Mutating a minibinder against pyridoxamine 5'-phosphate oxidase

The target was pyridoxamine 5'-phosphate oxidase from Microbacteriaceae, possibly a single domain of it.

Target sequence: MNPLSAALPEAEWSPQGPVLELPDDQSWERLRERSLGHLGVSVDGQPEIYPVNYVCDRQTVLFRTAAGEKLRDLMINRRVAFEVDAEVENGTWSVVVSGRASVLPEEPPLSVELRDSMPPWIPTQEAIWVCIVAEHIRGRQFEHHLPIGRI

Starting binder sequence: SEEAEEEAEIIPSFISSVKDQLERLAEELEGNGDDEEERKYIIFYARILLETVIDYIEDVKELMASGDVDEDELQELLEELEALKEALKSIINN

Backbone model:
Amino acid sequence: MNPLSAALPEAEWSPQGPVLELPDDQSWERLRERSLGHLGVSVDGQPEIYPVNYVCDRQTVLFRTAAGEKLRDLMINRRVAFEVDAEVENGTWSVVVSGRASVLPEEPPLSVELRDSMPPWIPTQEAIWVCIVAEHIRGRQFEHHLPIGRI
Amino acid sequence: SEEAEEEAEIIPSFISSVKDQLERLAEELEGNGDDEEERKYIIFYARILLETVIDYIEDVKELMASGDVDEDELQELLEELEALKEALKSIINN
């Protein structure tokens, strides 16, 4: 049993199998291993989802954007959700960060390793950096199959 | 008032998240505080957290003025946020 699911004593039925709650540290590790996520914003009750290339440094999600609709929405409502998922051999995991986005006044001091992990900035327009400070993180893993030999 | 209740429930999670991040920054400062580049790095993240903590302090004050949520509970949250604010300022000014 996942210790973090103690407050949720029963897994909900899923056609993909049981749902496992990931400890917060494991959820952050999953984010640090990927580079594409989905930013959820809401303006006047209208949700929008944008794909973003990001890095996760410590417990902060960082991404670049150009001026446009995505940036405008963030300036109106800084409350965001940020989601990453991936398929793995035995199932699928999903991590959602809920938090606040802030436009940075300058480029963050990323390590060379982290900066090199990002795709080149395209388009050639001036990049605007955004950070997400987490209020809550929730990772879940869905097991697709039961091991052979079990009832 | 549903929105006020939801806001009040989010703030403890934020406080817990900031406490975790503050602990990690303090550990990094203790281990790498002599390195000017590492100190800049630590201060950058402390400033991001501080800005967000200040936002939440304002949110709590707005909730207190609305009267939709238990003021004793909100006062406790405000005190925790103010303590986080001072701890972050200490890191930034170190």
């Amino acid at each position: 049993m996942n210790p973090l699911s103690a407050a949720l004593p029963e897994a909900e039925w899923s056609p993909q199998g049981p749902v496992l709650e990931l400890p917060d540290d494991q959820s952050w590790e999953r984010l640090r291993e990927r580079s594409l996520g989905h930013l959820g914003v809401s303006v006047d009750g209208q949700p929008e989802i944008y794909p973003v290339n990001y890095v996760c440094d410590r417990q902060t999600v960082l991404f670049r954007t150009a001026a446009g609709e995505k940036l405008r929405d963030l300036m109106i409502n800084r409350r965001v959700a940020f989601e990453v998922d991936a398929e793995v051999e035995n199932g699928t995991w999903s991590v959602v960060v809920s938090g606040r986005a802030s436009v940075l006044p300058e480029e963050p001091p990323l390590s060379v390793e982290l900066r090199d992990s990002m795709p080149p900035w395209i388009p050639t327009q001036e990049a605007i950096w955004v950070c997400i400070v987490a209020e809550h993180i929730r990772g879940r893993q869905f097991e697709h199959h039961l091991p052979i030999g079990r009832i | 008032s549903e929105e006020a209740e939801e806001e009040a429930e989010i703030i403890p999670s934020f406080i817990s998240s900031v406490k975790d991040q503050l602990e990690r920054l303090a550990e990094e400062l203790e281990g790498n505080g002599d390195d000017e580049e590492e100190r800049k790095y630590i201060i950058f993240y402390a400033r991001i957290l501080l800005e967000t903590v200040i936002d939440y302090i304002e949110d709590v004050k707005e909730l207190m003025a609305s009267g939709d949520v238990d003021e004793d509970e909100l006062q406790e949250l405000l005190e925790e946020l103010e303590a986080l604010k001072e701890a972050l300022k200490s890191i930034i000014n170190n």

All structures and binding outcomes here are computational predictions, and none has been measured.

The first candidate combined Asp20Ser in the binder's first helix with Ile48Glu in its second. Asp20 had no steady target contact, while Ile48 lay against the target's Leu104 and Cys131. The pair was computed to be favorable and became the parent. Ser20 made no lasting contact, but Glu48 kept the packing and added a hydrogen bond to the target's Ser102. Glutamate may suit this spot because its methylenes can cover nonpolar surface while its carboxylate reaches a hydroxyl, although Ser20 could have contributed too.

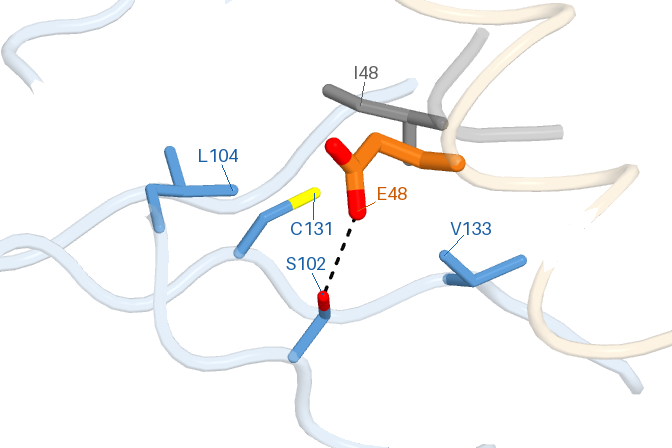
Ile48Glu near Ser102, Leu104 and Cys131, with the old side chain gray, the new one orange and target residues blue. Dashes in these pictures mark polar contacts in a single prediction; only those that persist from model to model count as bonds in the text.

Next came Tyr41Ser and Thr52Ile in the second helix, with Lys89Glu in the third. Tyr41 packed against the target's Asp57 and Arg58 and hydrogen-bonded to Thr60 and the Asp57 backbone. Thr52 only grazed the target's Arg100, Val133 and Glu135, and Lys89 had no regular partner. The calculation favored the set, and all three were carried forward. Ser41 hydrogen-bonded to the target's Arg58, Ile52 settled onto Arg100 and Val133, and Glu89 remained out of contact. Fuller nonpolar packing at 52 is a plausible reason, but no mutation was tested separately.

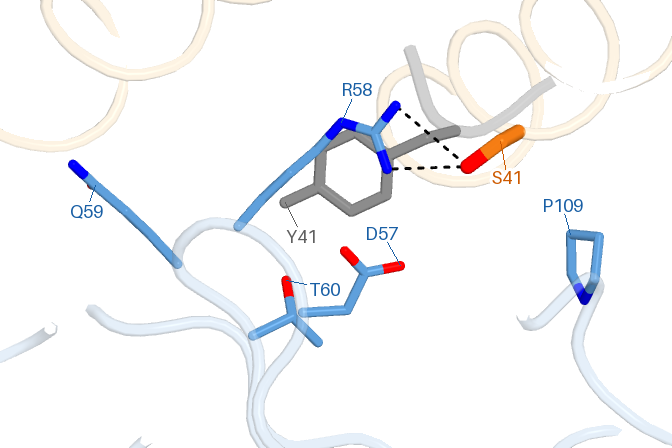
Tyr41Ser beside the target's Asp57, Arg58 and Thr60.

Ser17Asn changed a first-helix residue that brushed the target's Gln59, Ala134 and Glu135. The computed outcome was essentially neutral, so the parent stayed. Asn17 formed a hydrogen bond to the target's Glu135 backbone, perhaps only repaying the cost of taking those groups out of water.

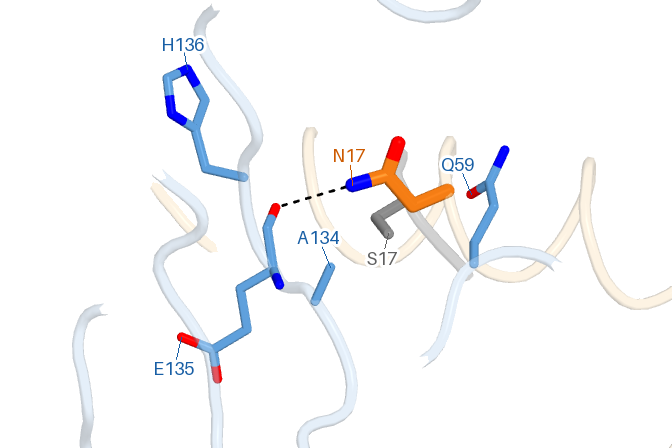
Ser17Asn near the target's Gln59, Ala134 and Glu135.

Ser20Ala, Glu38Asp and Glu48Asp were then made together. In the parent, Ser20 lightly touched the target's Gln59, Glu38 formed a salt bridge with Arg58, and Glu48 rested on Cys131. This candidate was strongly disfavored by the calculation, and no reliable complex emerged. Both aspartates kept the charge but shortened its reach, and aspartate is also a poorer helix former, so either might have been responsible.

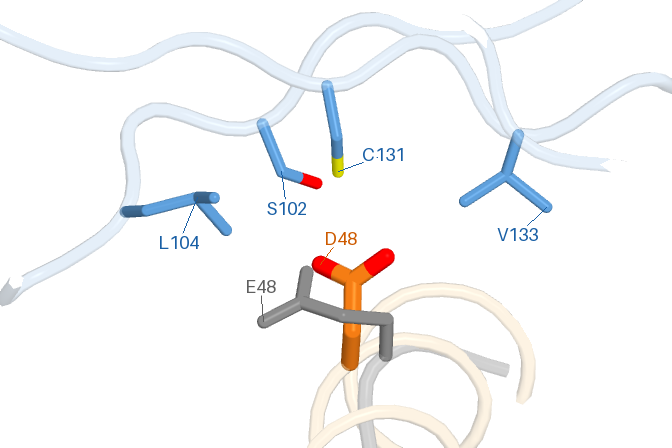
Glu48Asp by the target's Ser102, Leu104 and Cys131.

Ile10Ala trimmed a first-helix side chain that had no consistent target contact in the parent. It was computed to make little difference and was not kept. Ala10 also stayed clear, and although the binder's Arg24 gained a salt bridge with the target's Asp25, the isoleucine seemed to have been contributing little.

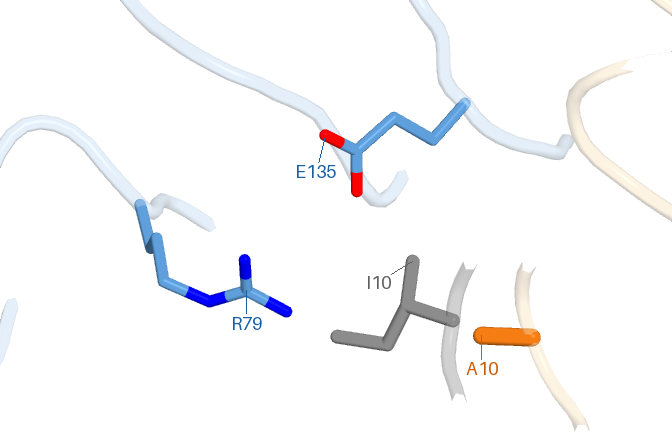
Ile10Ala with the target's Arg79 and Glu135.

Another candidate carried Glu6Ala, Phe14Met and Leu25Phe, all in the first helix. Glu6 had no stable partner on the target, Phe14 packed against its Glu135, and Leu25 just reached its Arg58. The calculation rated it about level with the parent, which was retained. Ala6 remained free, Phe25 leaned on the target's Arg58, and Met14 preserved the Glu135 packing while adding a backbone-to-backbone hydrogen bond there. Methionine apparently could stand in for the ring, at least in this combination.

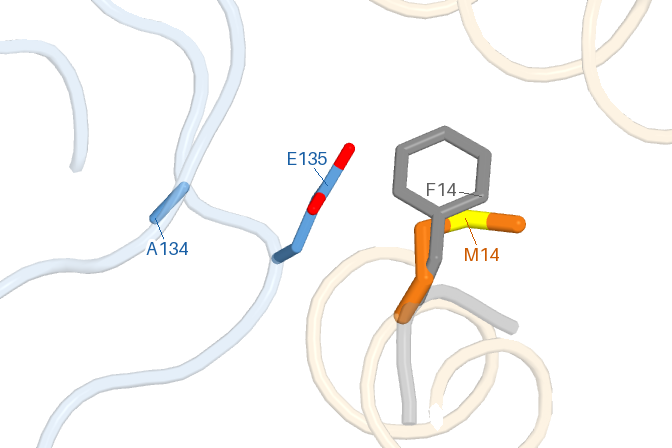
Phe14Met against the target's Ala134 and Glu135.

Glu48Ile, made alone, restored the starting residue where the glutamate lay on the target's Cys131. The reversal was computed to be highly unfavorable, leaving no dependable binding mode. This isolated Glu48 as important to the parent, possibly because isoleucine offers nothing to the target's Ser102 hydroxyl. The starting design had docked with Ile48, however, so the dependence may have grown with the other mutations.

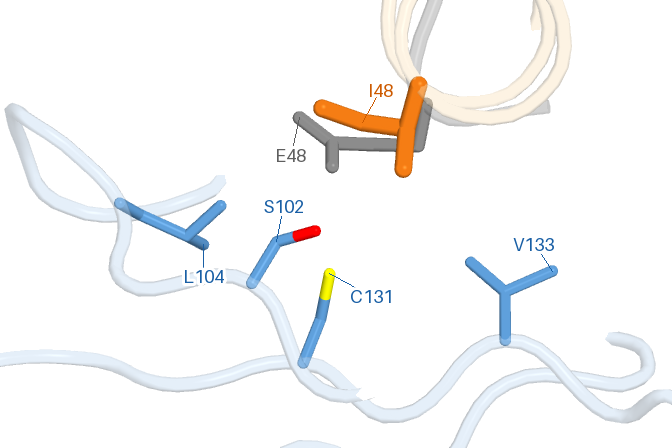
Glu48Ile laid onto the parent's pose, near the target's Ser102, Leu104 and Cys131.

Ser13Ala was paired with Ile52Lys. Ser13, in the first helix, skimmed the target's Glu135 and His136, while Ile52 packed on Arg100 and Val133. The calculation disfavored the pair. Ala13 still grazed the target's Glu135. Lys52 kept the packing and hydrogen-bonded to the target's Ser102, but brought its positive charge close to Arg78, and that repulsion probably outweighed the new bond.

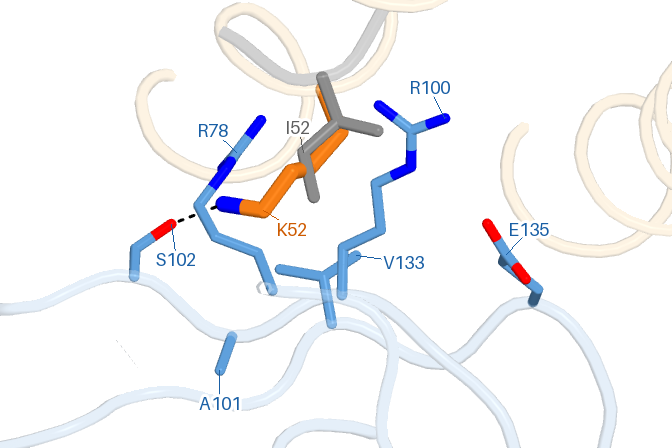
Ile52Lys among the target's Arg78, Arg100, Ser102 and Val133.

Ile42Val, Glu48Tyr and Glu51Gln all fell in the second helix. Ile42 and Glu51 made glancing contact with the target's Arg58 and Ser102, respectively, and Glu48 sat on Cys131. Together they were computed to be very unfavorable. Val42 behaved much as before, Gln51 lost contact, and Tyr48 covered the target's Leu104 and Cys131. Meanwhile the binder's Phe44 came off Leu104 and its Asp55 lost a salt bridge to the target's Arg100. The ring may have crowded its neighbors, and removing two acids near target arginines may have added to the cost.

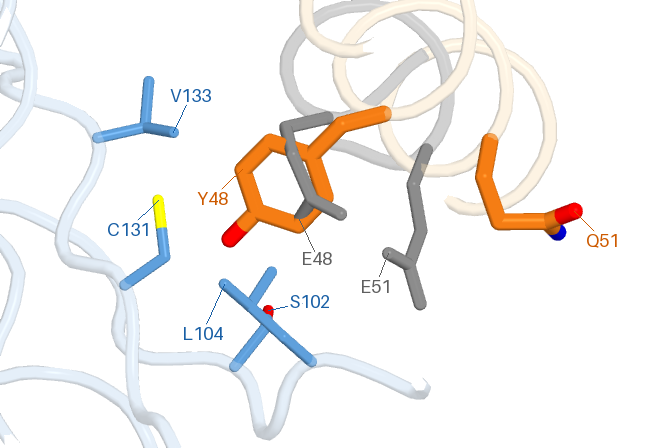
Glu48Tyr and Glu51Gln facing the target's Ser102, Leu104, Cys131 and Val133.

Glu6Ile came with Tyr45Arg. Glu6 was off the interface, whereas Tyr45, in the second helix, hydrogen-bonded to the target's Asp57 and packed against Asp57, Arg58 and Thr60. The calculation heavily disfavored this candidate and could not place it with confidence. Arg45 is the likelier cause, since it gave up the aromatic surface and would put a positive charge near the target's Arg58.

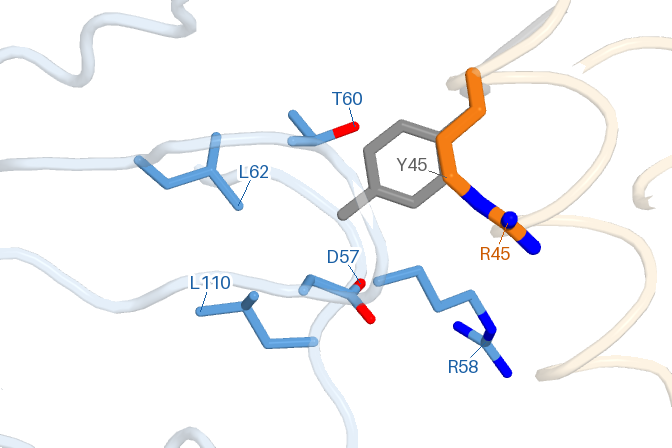
Tyr45Arg near the target's Asp57, Arg58 and Thr60.

Ile10Tyr put a larger side chain where isoleucine had no steady hold on the target. It was favored by the calculation and became the parent. Tyr10 packed on the target's His136, suggesting that a ring could span a gap that isoleucine and alanine left open. Elsewhere, the binder's Ser17 gained a hydrogen bond to the target's Gln59, while its Tyr45 let go of Asp57.

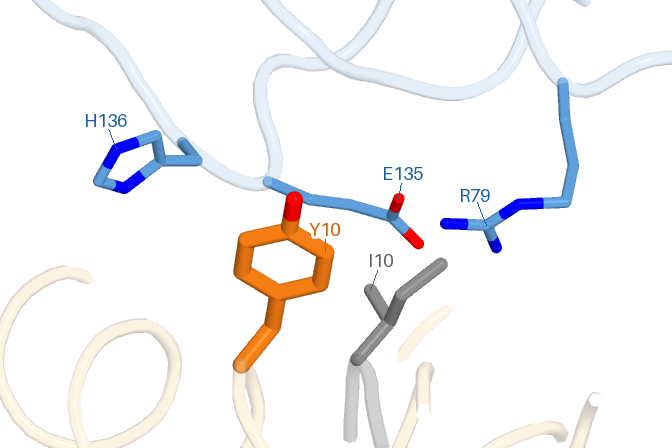
Ile10Tyr with the target's Arg79, Glu135 and His136.

The next candidate combined Gly33Leu, in a binder loop, with Ser41Trp and Ile42Leu. Gly33 was clear of the target, Ser41 hydrogen-bonded to its Arg58, and Ile42 brushed that same residue. The computed effect was sharply unfavorable. Neither leucine held a contact. Trp41 spread over the target's Asp57, Arg58, Leu62 and Pro109, but the binder's Tyr10, Ser17 and Gln21 lost their partners. The indole may have levered the first helix away, though replacing a flexible loop glycine could also have hurt.

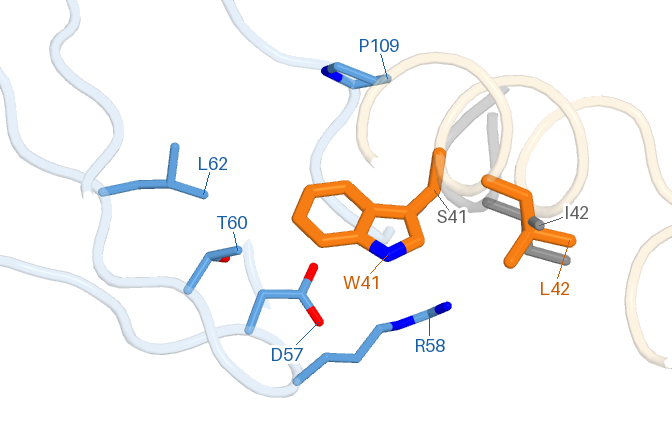
Ser41Trp and Ile42Leu near the target's Asp57, Arg58, Leu62 and Pro109.

Ser17Val replaced the serine that now hydrogen-bonded to the target's Gln59. This mutation was computed to be favorable and was carried forward. Val17 packed against the target's Glu135, the binder's Tyr10 moved from His136 to the target's Arg79, and its Tyr56 gained a hydrogen bond to that arginine. Given the earlier neutral asparagine, compact nonpolar packing seemed more useful here than hydrogen bonding.

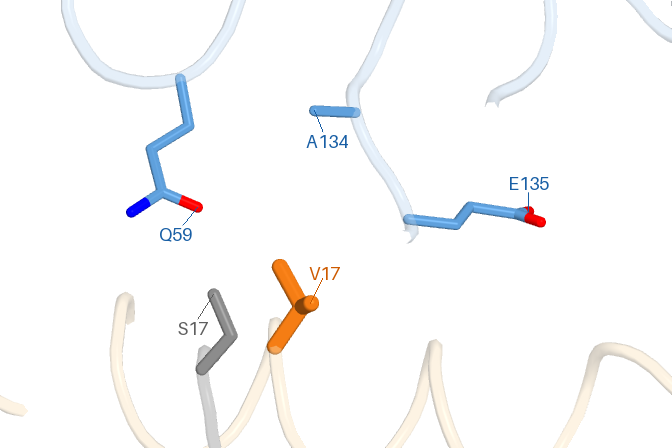
Ser17Val beside the target's Gln59, Ala134 and Glu135.

Glu38Tyr, Phe44Arg and Glu48Thr were introduced together. Glu38 by now only grazed the target's Arg58. Phe44 lay in a nonpolar patch formed by the target's Leu62, Leu104, Pro108, Pro109 and Cys131, and Glu48 hydrogen-bonded to Ser102 and packed on Cys131. The calculation disfavored them by a wide margin, yielding no trustworthy pose. A charge in that patch and a shorter residue at 48 were both likely liabilities.

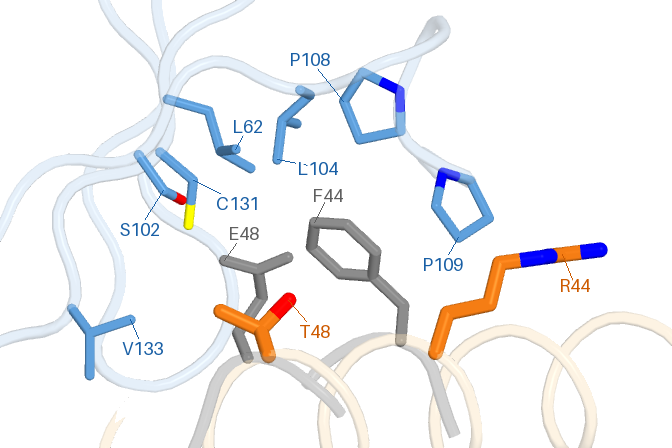
Phe44Arg and Glu48Thr laid onto the parent's pose, by the target's Leu62, Ser102, Leu104, Pro109 and Cys131.

Phe14Ala and Glu38Met followed, changing the ring that rested on the target's Glu135 and the acid at the fringe of its Arg58. The pair was computed to be strongly unfavorable. Ala14 scarcely reached the target, Met38 packed on the target's Pro109, and the binder shifted, losing contacts at its Gln21 and Arg24. Either the missing ring or the new methionine contact could have driven the move.

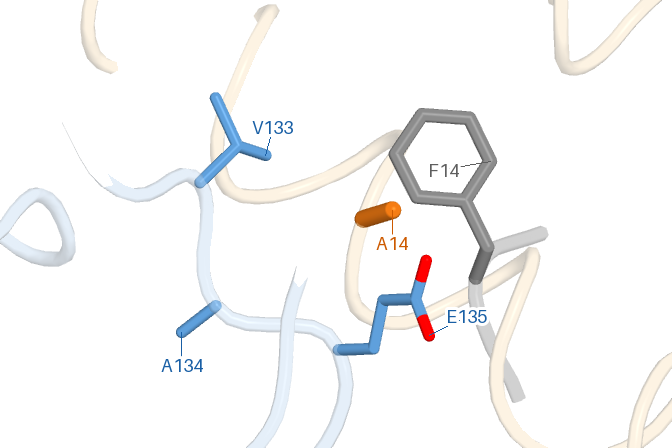
Phe14Ala near the target's Val133, Ala134 and Glu135.

Phe14Ala was also made alone, again removing the ring from the target's Glu135. The calculation strongly disfavored it, so Glu38Met was not needed to explain the previous result. Ala14 had no lasting contact, and the binder's Glu7 and Tyr10 both lost the target's Arg79. Bulk at 14, from phenylalanine or apparently methionine, seemed to brace this end of the helix.

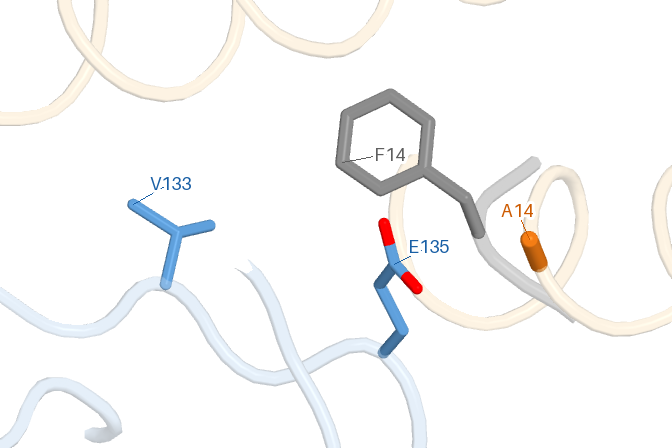
Phe14Ala with the target's Val133 and Glu135.

Glu7Gln and Phe44Ile altered a first-helix salt bridge to the target's Arg79 and the ring in its nonpolar patch. This combination was computed to be markedly unfavorable. Gln7 barely reached the arginine, and Ile44 retained only the target's Pro109. A new salt bridge from the binder's Lys40 to the target's Glu106 did not compensate. Hydrophobicity alone was probably insufficient at 44, although the lost charge at 7 may share the blame.

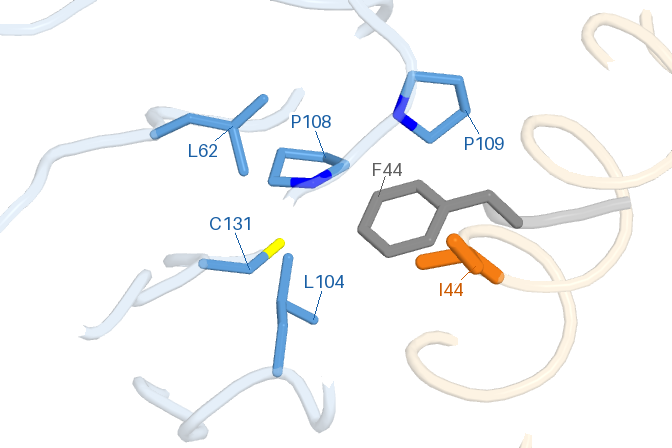
Phe44Ile against the target's Leu62, Leu104, Pro108, Pro109 and Cys131.

Gly33Leu was then combined with Leu49Met. The loop glycine was away from the interface, and Leu49, in the second helix, lightly touched the target's Val133. The calculation disfavored this candidate. Both positions kept much the same relationship to the target, and small gains and losses elsewhere did not explain the result. Strain in the binder's loop or core is possible.

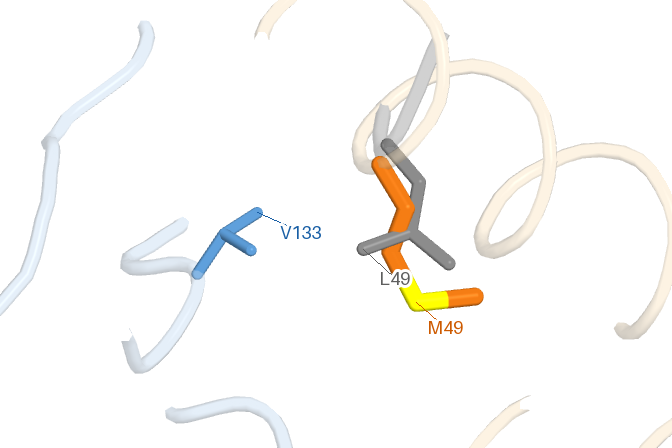
Leu49Met near the target's Val133.

The best design was therefore the Ser17Val candidate, carrying Ile10Tyr, Ser17Val, Asp20Ser, Tyr41Ser, Ile48Glu, Thr52Ile and Lys89Glu. It was computed to be far more favorable than the start, with a confidently predicted interface.

Final binder sequence: SEEAEEEAEYIPSFISVVKSQLERLAEELEGNGDDEEERKSIIFYARELLEIVIDYIEDVKELMASGDVDEDELQELLEELEALKEALESIINN

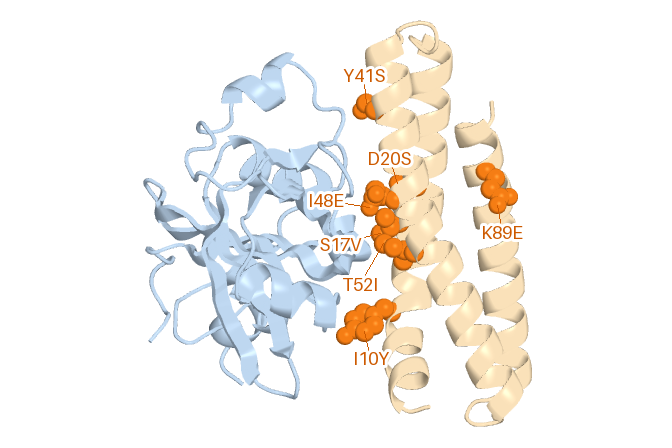
The final complex, with the target pale blue, the binder pale orange and side chains that differ from the start as orange spheres.

Against this target, the predictions favor two helices that combine fitted packing with well-placed acids. On the binder's second helix, they favor a broad ring at 44 for the target's leucine and proline patch, glutamate at 48 between Ser102 and Cys131, tyrosine at 45 against Arg58 to Thr60, a small polar residue at 41, and a nonpolar one at 52 over Val133. On the first helix, they favor tyrosine at 10 against the target's Arg79, with a bulky residue at 14 and valine at 17 against Glu135. Around these, the binder's Glu7, Glu28, Glu51 and Asp55 paired with target arginines, its Arg24 with the target's Asp25, and its Tyr56 with the target's Arg79 and Glu135.

The clearest predicted penalties came from shrinking the binder's Phe14 to alanine and replacing its Glu48. Evidence from combined mutations also argues against positive charge at 44, 45 or 52, a smaller side chain at 44, tryptophan at 41, and leucine in place of the loop's Gly33.